The target is a DUF1871 domain-containing protein from Psychrobacter: MTNEIDINLYISIAEALHYKWDPIGISDIPRSIGEYDSYVPELYELICQNADGEVIFDYLWEIEVKHMGCDGNRAATLAFVDYLKEITKV

The starting binder is an antibody Fv: VH: EVQLVESGGGLVQPGGSLRLSCAASGFTVNNYKMHWVRQAPGKGLEWVAVVNINFGEINYADSVKGRFTISADTSKNTAYLQMNSLRAEDTAVYYCSRDNVQLRRALDYWGQGTLVTVSS VL: DIQMTQSPSSLSASVGDRVTITCRASQDIGKYLAWYQQKPGKAPKLLIYSYSKLQSGVPSRFSGSRSGTDFTLTISSLQPEDFATYYCQQSFLLPPVYTFGQGTKVEIK

Predicted starting complex, target first:
């Protein structure tokens, strides 16, 4: 029974949020580093538990619309869910 | 099979302390958020606290902040609730539960509870 | 915080009746709503998650629906084993703060 975080997976998710998703469009701003880090833990859990894409989408949508106050880009967020599932497929 | 077993309840005076334990089997506590939920006699359910052990994420209901501390010990696969400065209104059955992010954080398994009575 | 207001507080019904319990959230919580059943002296049991999905082992007579911030639990044909108290619960907030409705006691008429 392992109780350790998969550090490589964690980093992959953090980098995906910053470079691929980036709904605020701030990835090129140095002071924005870490803006999305608080969302990694639950996204990590969703991926490790092999959650349905709809559940992952709703989590990201809540962040984009409710936490960040964006209007929301459904097509971009749906595409990002597909990306996440592809890069974390083992 | 997932199981949660609470222990450590009992009778305590106001201002006293108790430590509740929640022994888990069938899953690893650090892979899930663990919760405490309480129910005063004849009353409804009240959420108390959550811990995400791997990431150090902890939160409390306002009614218990500063008095209760949630924690876990992964080597024993057990969550804990340290209750200090107990009050009569803390009298309740305390349930341990886990949430499941696949179920949009619903509490999918519950222990049978442990009774805490705070009385003079 | 998010308030969850259940109605009614109690109801009496006969076996075979259609029973409807409502739960209103004080703000938009999306699909982050669960229903629990609790029988006297027992722990709560998850019935429905994501407002409409049945937990494994839950009979198909239970269903959930949503209209905006109003959520409904329906028992299509009440059975003797369904006499219990039912709670709704939101799991929407981040960081987590969970809120239950006050409960609805379903009693035999």
């Amino acid at each position: 029974m392992t109780n350790e975080i998969d550090i490589n997976l964690y980093i992959s998710i953090a980098e995906a949020l910053h470079y691929k998703w980036d709904p605020i469009g701030i990835s090129d701003i140095p002071r924005s580093i870490g803006e999305y880090d608080s969302y990694v833990p639950e996204l990590y859990e969703l991926i490790c538990q092999n959650a349905d894409g709809e559940v992952i989408f709703d989590y990201l949508w809540e962040i984009e619309v409710k936490h960040m106050g964006c209007d929301g880009n459904r097509a971009a967020t749906l595409a990002f869910v597909d990306y996440l599932k592809e890069i974390t497929k083992v | 099979e997932v199981q949660l077993v609470e222990s450590g309840g009992g009778l305590v005076q106001p201002g006293g302390s108790l430590r509740l334990s929640c022994a888990a089997s069938g899953f690893t506590v650090n892979n899930y958020k663990m919760h405490w939920v309480r129910q005063a006699p004849g009353k409804g359910l009240e959420w108390v606290a959550v811990v995400n052990i791997n990431f150090g994420e902890i939160n409390y209901a306002d009614s218990v902040k500063g008095r209760f501390t949630i924690s876990a010990d992964t080597s024993k696969n057990t969550a804990y609730l340290q209750m200090n400065s107990l009050r009569a209104e803390d009298t309740a059955v305390y349930y341990c539960s886990r949430d499941n992010v696949q179920l949009r954080r619903a509490l999918d398994y519950w222990g049978q509870g442990t009774l805490v009575t705070v009385s003079s | 915080d998010i308030q969850m207001t259940q109605s009614p507080s109690s109801l009496s019904a006969s076996v075979g009746d259609r029973v409807t319990i409502t739960c209103r959230a004080s703000q938009d919580i999306g699909k982050y709503l669960a229903w629990y059943q609790q029988k006297p002296g027992k722990a709560p049991k998850l019935l429905i998650y994501s407002y409409s999905k049945l937990q494994s082992g839950v009979p198909s007579r239970f269903s959930g629906s949503r209209s905006g911030t109003d959520f409904t639990l329906t028992i299509s044909s009440l059975q003797p084993e369904d006499f219990a108290t039912y709670y709704c619960q939101q799991s929407f907030l981040l960081p987590p703060v969970y809120t239950f409705g006050q409960g609805t006691k379903v009693e035999i008429k």

Numbering is sequential along each chain. H: and L: mark the antibody's heavy and light chains, and unprefixed residues are the target's. Every structure and outcome here is computed, and none has been tested at the bench.

The site is mostly helical and rich in acids. At the start, CDR-H2 covers a hydrophobic patch of Ile5, Tyr10, Pro41 and Tyr44. CDR-H3 lies across Glu42, Glu45, Leu46, Gln49, Val55 and Asp58, and the light chain meets the stretch from Glu54 to Lys66.

## Step 1: H:N54R/L:Y32R

In the H:N54R/L:Y32R variant, predicted binding is stronger than in the starting design. In CDR-H2, H:Asn54 touches only Ile5, whereas arginine also lies along Tyr44 and forms a salt bridge with Glu45, which lets go of H:Lys33 and H:Asn52. In CDR-L1, L:Tyr32 only grazes the target, while arginine pairs with Glu42 and Glu62. Long, positive side chains plausibly suit this acidic surface, though the credit cannot be divided. Both substitutions are carried forward.

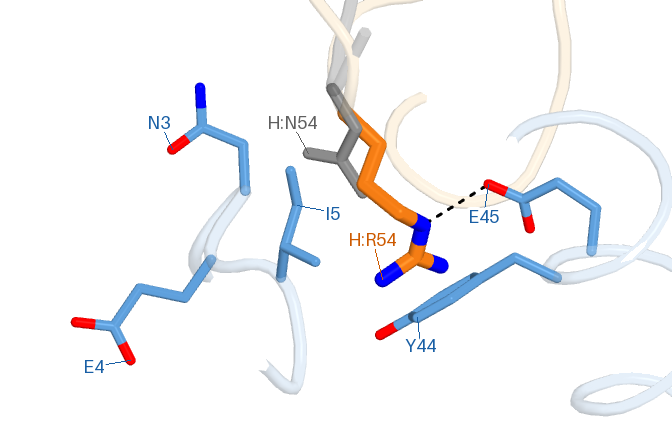
H:N54R near Ile5, Tyr44 and Glu45, with the old side chain gray, the new one orange and target residues blue. In every panel, a dashed line is a polar contact in that particular model; the text counts only contacts that most of the models share.

## Step 2: L:R32Q

As a variant of the best design so far, L:R32Q is predicted to be a much weaker binder. Glutamine is shorter and neutral, so it cannot reproduce the salt bridges to Glu42 and Glu62. Their loss is the likely cause, but the variant cannot be placed reliably enough to read its contacts. Arginine stays.

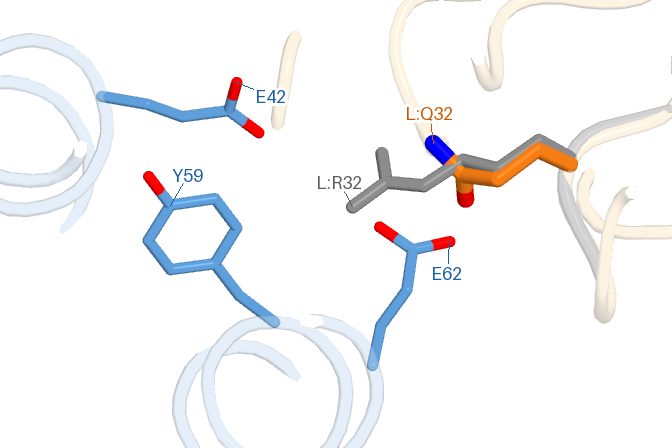
L:R32Q near Glu42, Tyr59 and Glu62, with the variant laid onto the earlier design's pose.

## Step 3: H:R105K/L:L94K

For H:R105K/L:L94K, the computed strength of binding shrinks sharply. H:Arg105, in CDR-H3, bridges Glu42 and Glu62, and L:Leu94, in CDR-L3, rests against Tyr39 and His67. Lysine keeps the first position's charge without the broad guanidinium group, and replaces a hydrophobe with a charge at the second. Either could be at fault, and the variant's pose is too uncertain to help. Neither is kept.

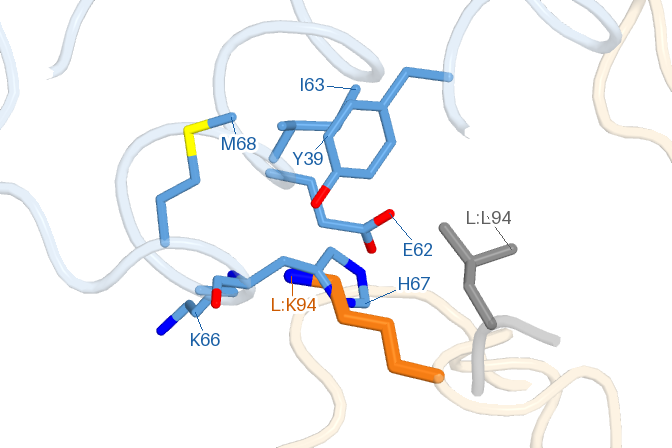
L:L94K near Tyr39, Ile63 and His67, with the variant overlaid on the earlier design's pose.

## Step 4: H:R104L

The model suggests that H:R104L leaves affinity far lower than before. H:Arg104, in CDR-H3, leans on Val55 and pairs with Asp58. Leucine holds no lasting contact, and the bridge from H:Arg54 to Glu45 also disappears. Probably leucine is too short here and has no polar group to offer Asp58. It is dropped.

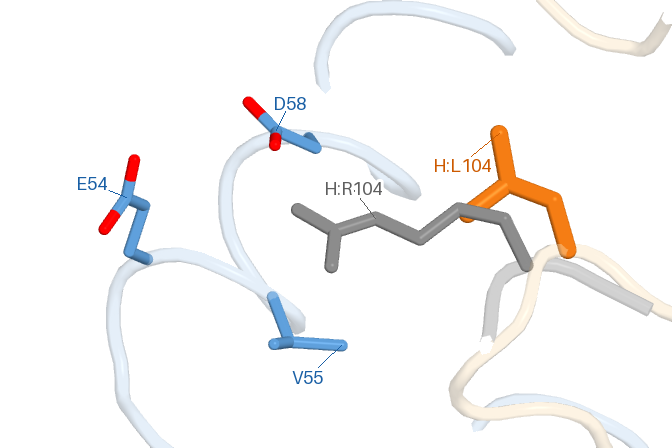
H:R104L beside Glu54, Val55 and Asp58.

## Step 5: H:Q102A

H:Q102A strengthens the predicted interaction. In CDR-H3, H:Gln102 hydrogen-bonds to both the backbone and side chain of Gln49 and touches Ala51. Alanine keeps only Ala51, but H:Tyr32 moves in to contact and hydrogen-bond with Gln49, so the smaller residue may be making room for another partner. The gain comes even though H:Arg105 loses Glu62 and L:Lys53 loses Glu54. Alanine joins the best design so far.

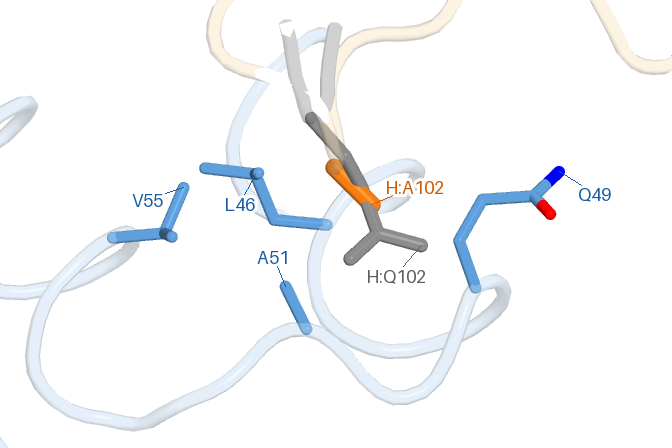
H:Q102A among Leu46, Gln49, Ala51 and Val55.

## Step 6: H:R104L

Given H:R104L again, now alongside H:Ala102, the variant is expected to fall far short of the best design so far. Here the arginine bridges both Glu54 and Asp58 while touching Val55, and with leucine no dependable binding mode emerges. The repeat supports the idea that a purely aliphatic side chain is a poor match beside these acids. Arginine is retained.

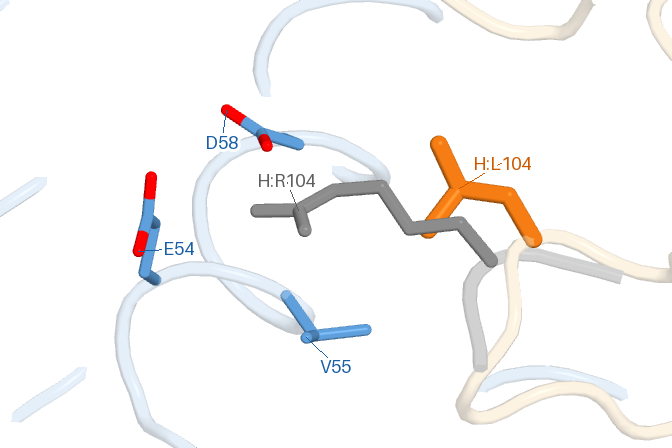
H:R104L with Glu54, Val55 and Asp58.

## Step 7: H:E57I

In the H:E57I variant, modelled binding is about as strong as before. Glutamate and isoleucine at this CDR-H2 position both touch Pro41, with no other change in contacts. That contact seems to need only a few side-chain carbons, whatever the charge. The design keeps its glutamate.

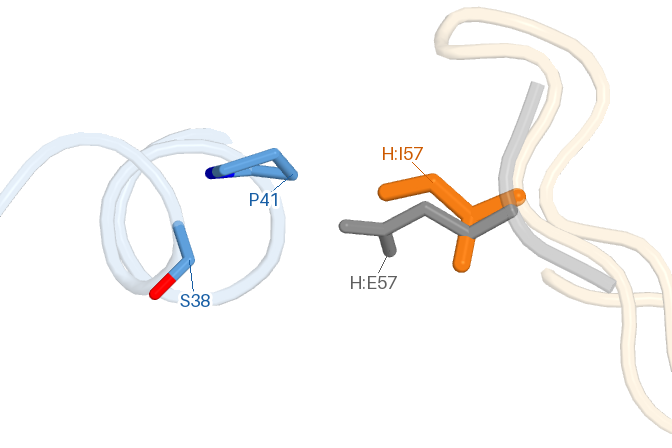
H:E57I next to Ser38 and Pro41.

## Step 8: H:R105G

H:R105G is predicted to make a far weaker binder. Removing the side chain removes its salt bridge to Glu42, and H:Lys33 loses that glutamate too. H:Ala102 leaves Ala51, and H:Tyr32 loses its hydrogen bond to Gln49, although H:Arg104 picks up Glu62. Glycine probably both gives up an anchor and loosens CDR-H3, and it is not adopted.

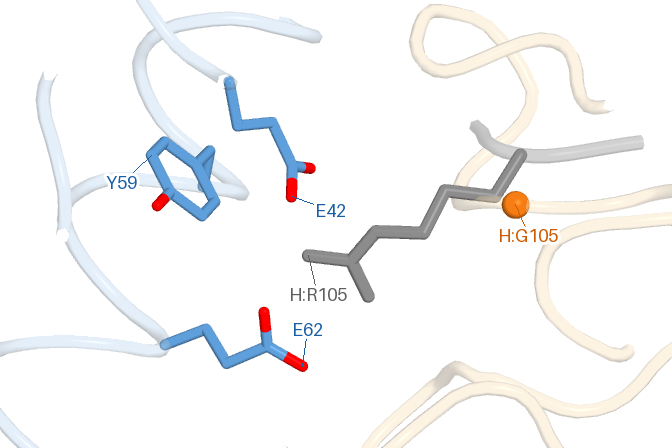
H:R105G near Glu42, Tyr59 and Glu62.

## Step 9: H:F55Q

With H:F55Q, predicted binding strength drops steeply. The H:Phe55 ring in CDR-H2 nestles among Ile5, Tyr10, Pro41 and Tyr44. A flexible, polar amide is presumably a poor cover for that hydrophobic patch, and the model finds no trustworthy placement for the variant. Phenylalanine remains.

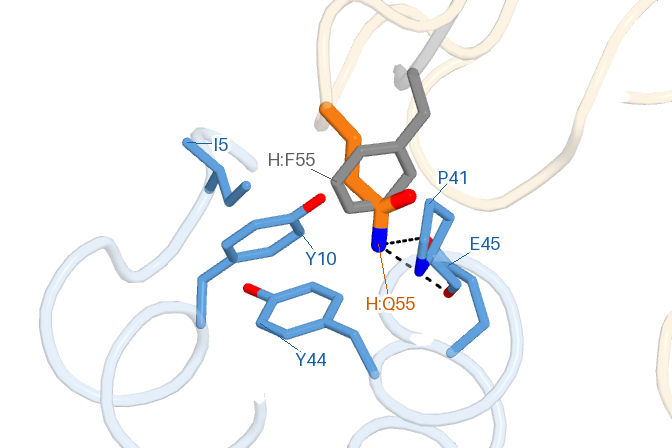
H:F55Q among Ile5, Tyr10, Pro41 and Tyr44.

## Step 10: H:R54I/H:F55Y

The model suggests that H:R54I/H:F55Y leaves affinity much lower. Isoleucine keeps Ile5 but gives up the arginine's contact with Tyr44 and its bridge to Glu45, which H:Lys33 takes over. Tyrosine preserves all the phenylalanine's contacts and adds Glu45. That makes the lost arginine a natural suspect, but the added hydroxyl could also be costly in a hydrophobic patch. The pair is set aside.

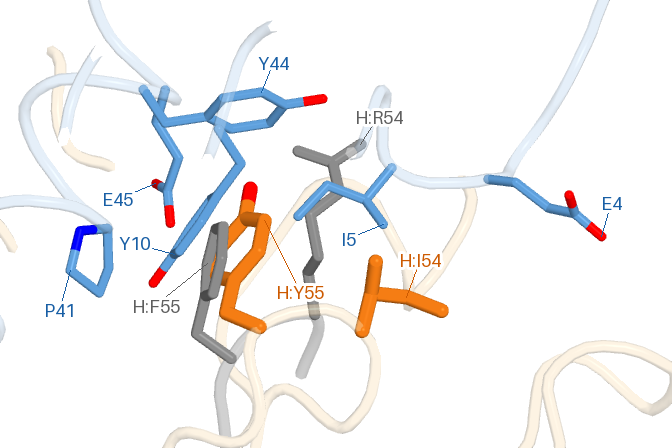
H:R54I/H:F55Y against Ile5, Tyr10, Pro41, Tyr44 and Glu45.

## Step 11: H:V101Y

H:V101Y greatly weakens the computed interaction. H:Val101, in CDR-H3, sits against Glu42, Glu45 and Leu46. Tyrosine keeps these and extends to Gln49, but H:Tyr32 loses its hold on Gln49 altogether. The bulky ring seems to crowd out its neighbour, so the extra contact brings no benefit. Valine stays.

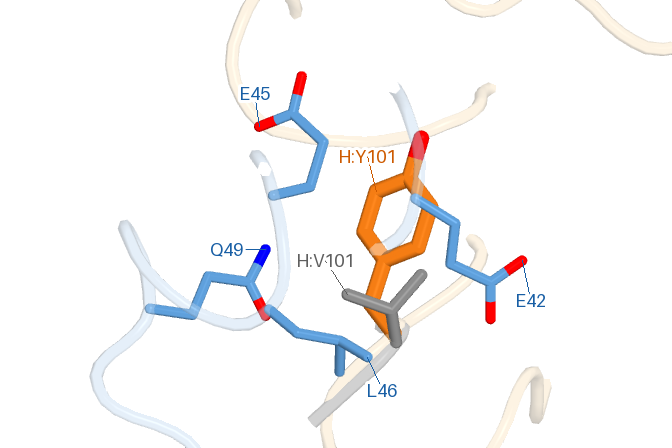
H:V101Y against Glu42, Glu45, Leu46 and Gln49.

## Step 12: L:R32N

Given L:R32N, the variant is expected to bind far less well than the best design so far. The arginine now lies against Glu62 and forms a salt bridge with it, and the asparagine variant has no well-defined pose. As with glutamine, a neutral amide apparently cannot stand in for a long, charged side chain. Arginine is kept.

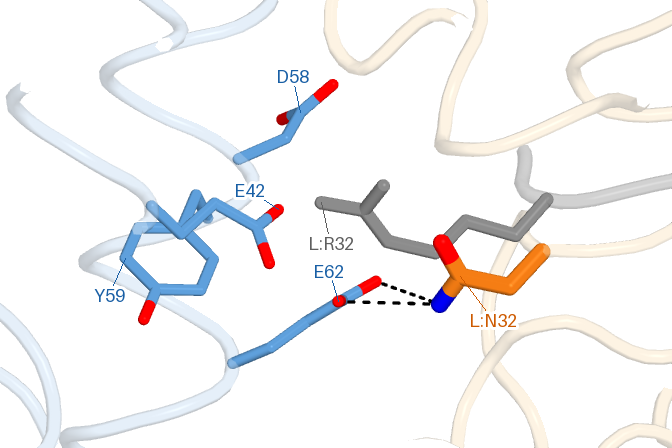
L:R32N near Glu42, Asp58, Tyr59 and Glu62.

## Step 13: H:F55I

In the H:F55I variant, predicted binding is much weaker. Isoleucine still meets Tyr10 and Pro41 but misses Ile5 and Tyr44. Elsewhere, H:Tyr32 loses Gln49, and Glu42 swaps H:Lys33 for L:Arg32. Hydrophobicity alone appears insufficient, since the patch seems to need the span of a flat ring. The substitution is discarded.

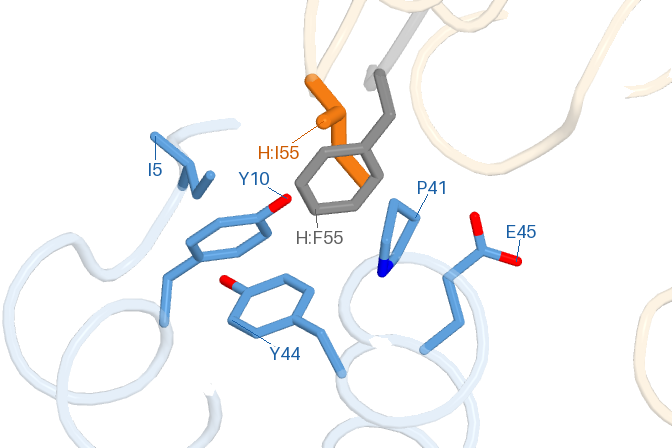
H:F55I among Ile5, Tyr10, Pro41 and Tyr44.

## Step 14: H:R104Y

As a variant of the best design so far, H:R104Y is a stronger predicted binder. The arginine's bridges to Glu54 and Asp58 go, but tyrosine lies against Val55 and Asp58 and hydrogen-bonds to the latter. L:Lys53 pairs with Glu54 and L:Lys31 closes on Asp58, while H:Tyr32's hydrogen bond to Gln49 and H:Glu57's contact with Pro41 lapse. Comparing arginine, leucine and tyrosine suggests that this position needs reach and a hydrogen-bond donor, with charge optional. Tyrosine is carried forward.

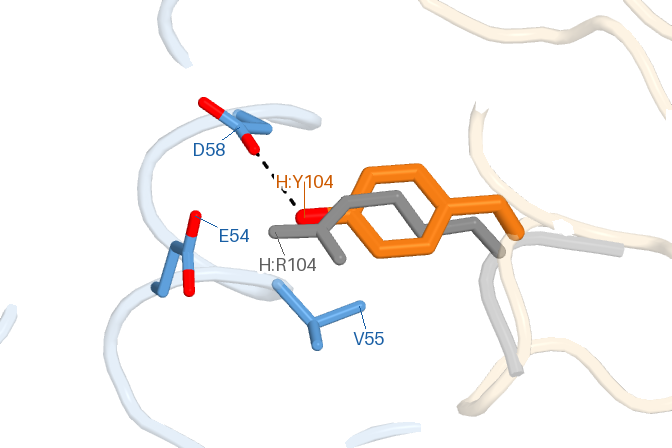
H:R104Y alongside Glu54, Val55 and Asp58.

## Step 15: L:L93G

For L:L93G, the predicted strength of binding grows. Neither leucine nor glycine at this CDR-L3 position keeps hold of the target, so local contacts do not explain the gain. Further away, H:Tyr32 regains its hydrogen bond to Gln49, H:Glu57 returns to Pro41, and H:Arg54 bridges Glu45 as H:Asn52 releases it. Glycine may let the loop relax and the Fv seat differently, but that is conjecture. It is kept.

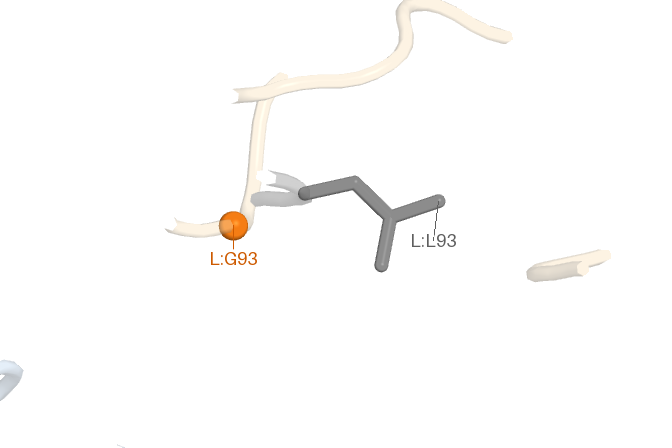
L:L93G, with no target residue close enough to be drawn.

## The final design

The best design overall carries H:N54R/H:Q102A/H:R104Y/L:Y32R/L:L93G. Its interface is confidently modelled, and it is predicted to bind far better than the start.

Its sequence is: VH: EVQLVESGGGLVQPGGSLRLSCAASGFTVNNYKMHWVRQAPGKGLEWVAVVNIRFGEINYADSVKGRFTISADTSKNTAYLQMNSLRAEDTAVYYCSRDNVALYRALDYWGQGTLVTVSS VL: DIQMTQSPSSLSASVGDRVTITCRASQDIGKRLAWYQQKPGKAPKLLIYSYSKLQSGVPSRFSGSRSGTDFTLTISSLQPEDFATYYCQQSFGLPPVYTFGQGTKVEIK

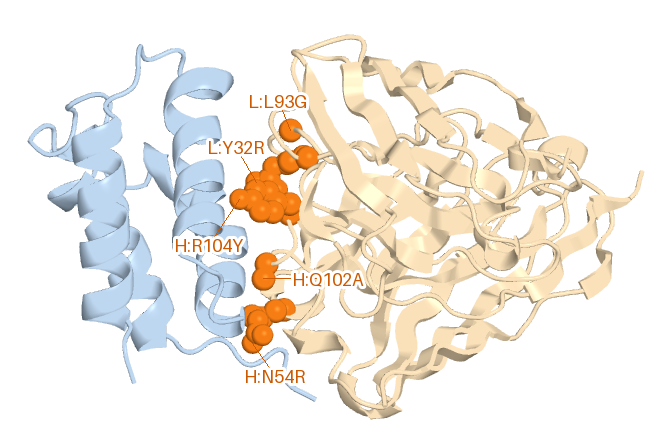
The whole final complex, with the target pale blue, the binder pale orange and side chains that differ from the start as orange spheres.

## What this target wants

The predictions favor long, positive side chains facing the acids: H:Arg105 at Glu42, L:Arg32 at Glu62 and, less certainly because it never changes alone, H:Arg54 at Glu45. They favor phenylalanine at H:55 over Ile5, Tyr10, Pro41 and Tyr44. At H:104 they prefer tyrosine, which both covers Val55 and donates a hydrogen bond to Asp58.

Small residues do best at H:101 and H:102, apparently leaving Gln49 to H:Tyr32. Glycine is preferred to leucine at L:93 for unclear reasons, and H:57 accepts glutamate or isoleucine.

The choices to avoid, on these predictions, are neutral amides at L:32, glycine at H:105, leucine at H:104, glutamine or isoleucine at H:55, and a bulky ring at H:101.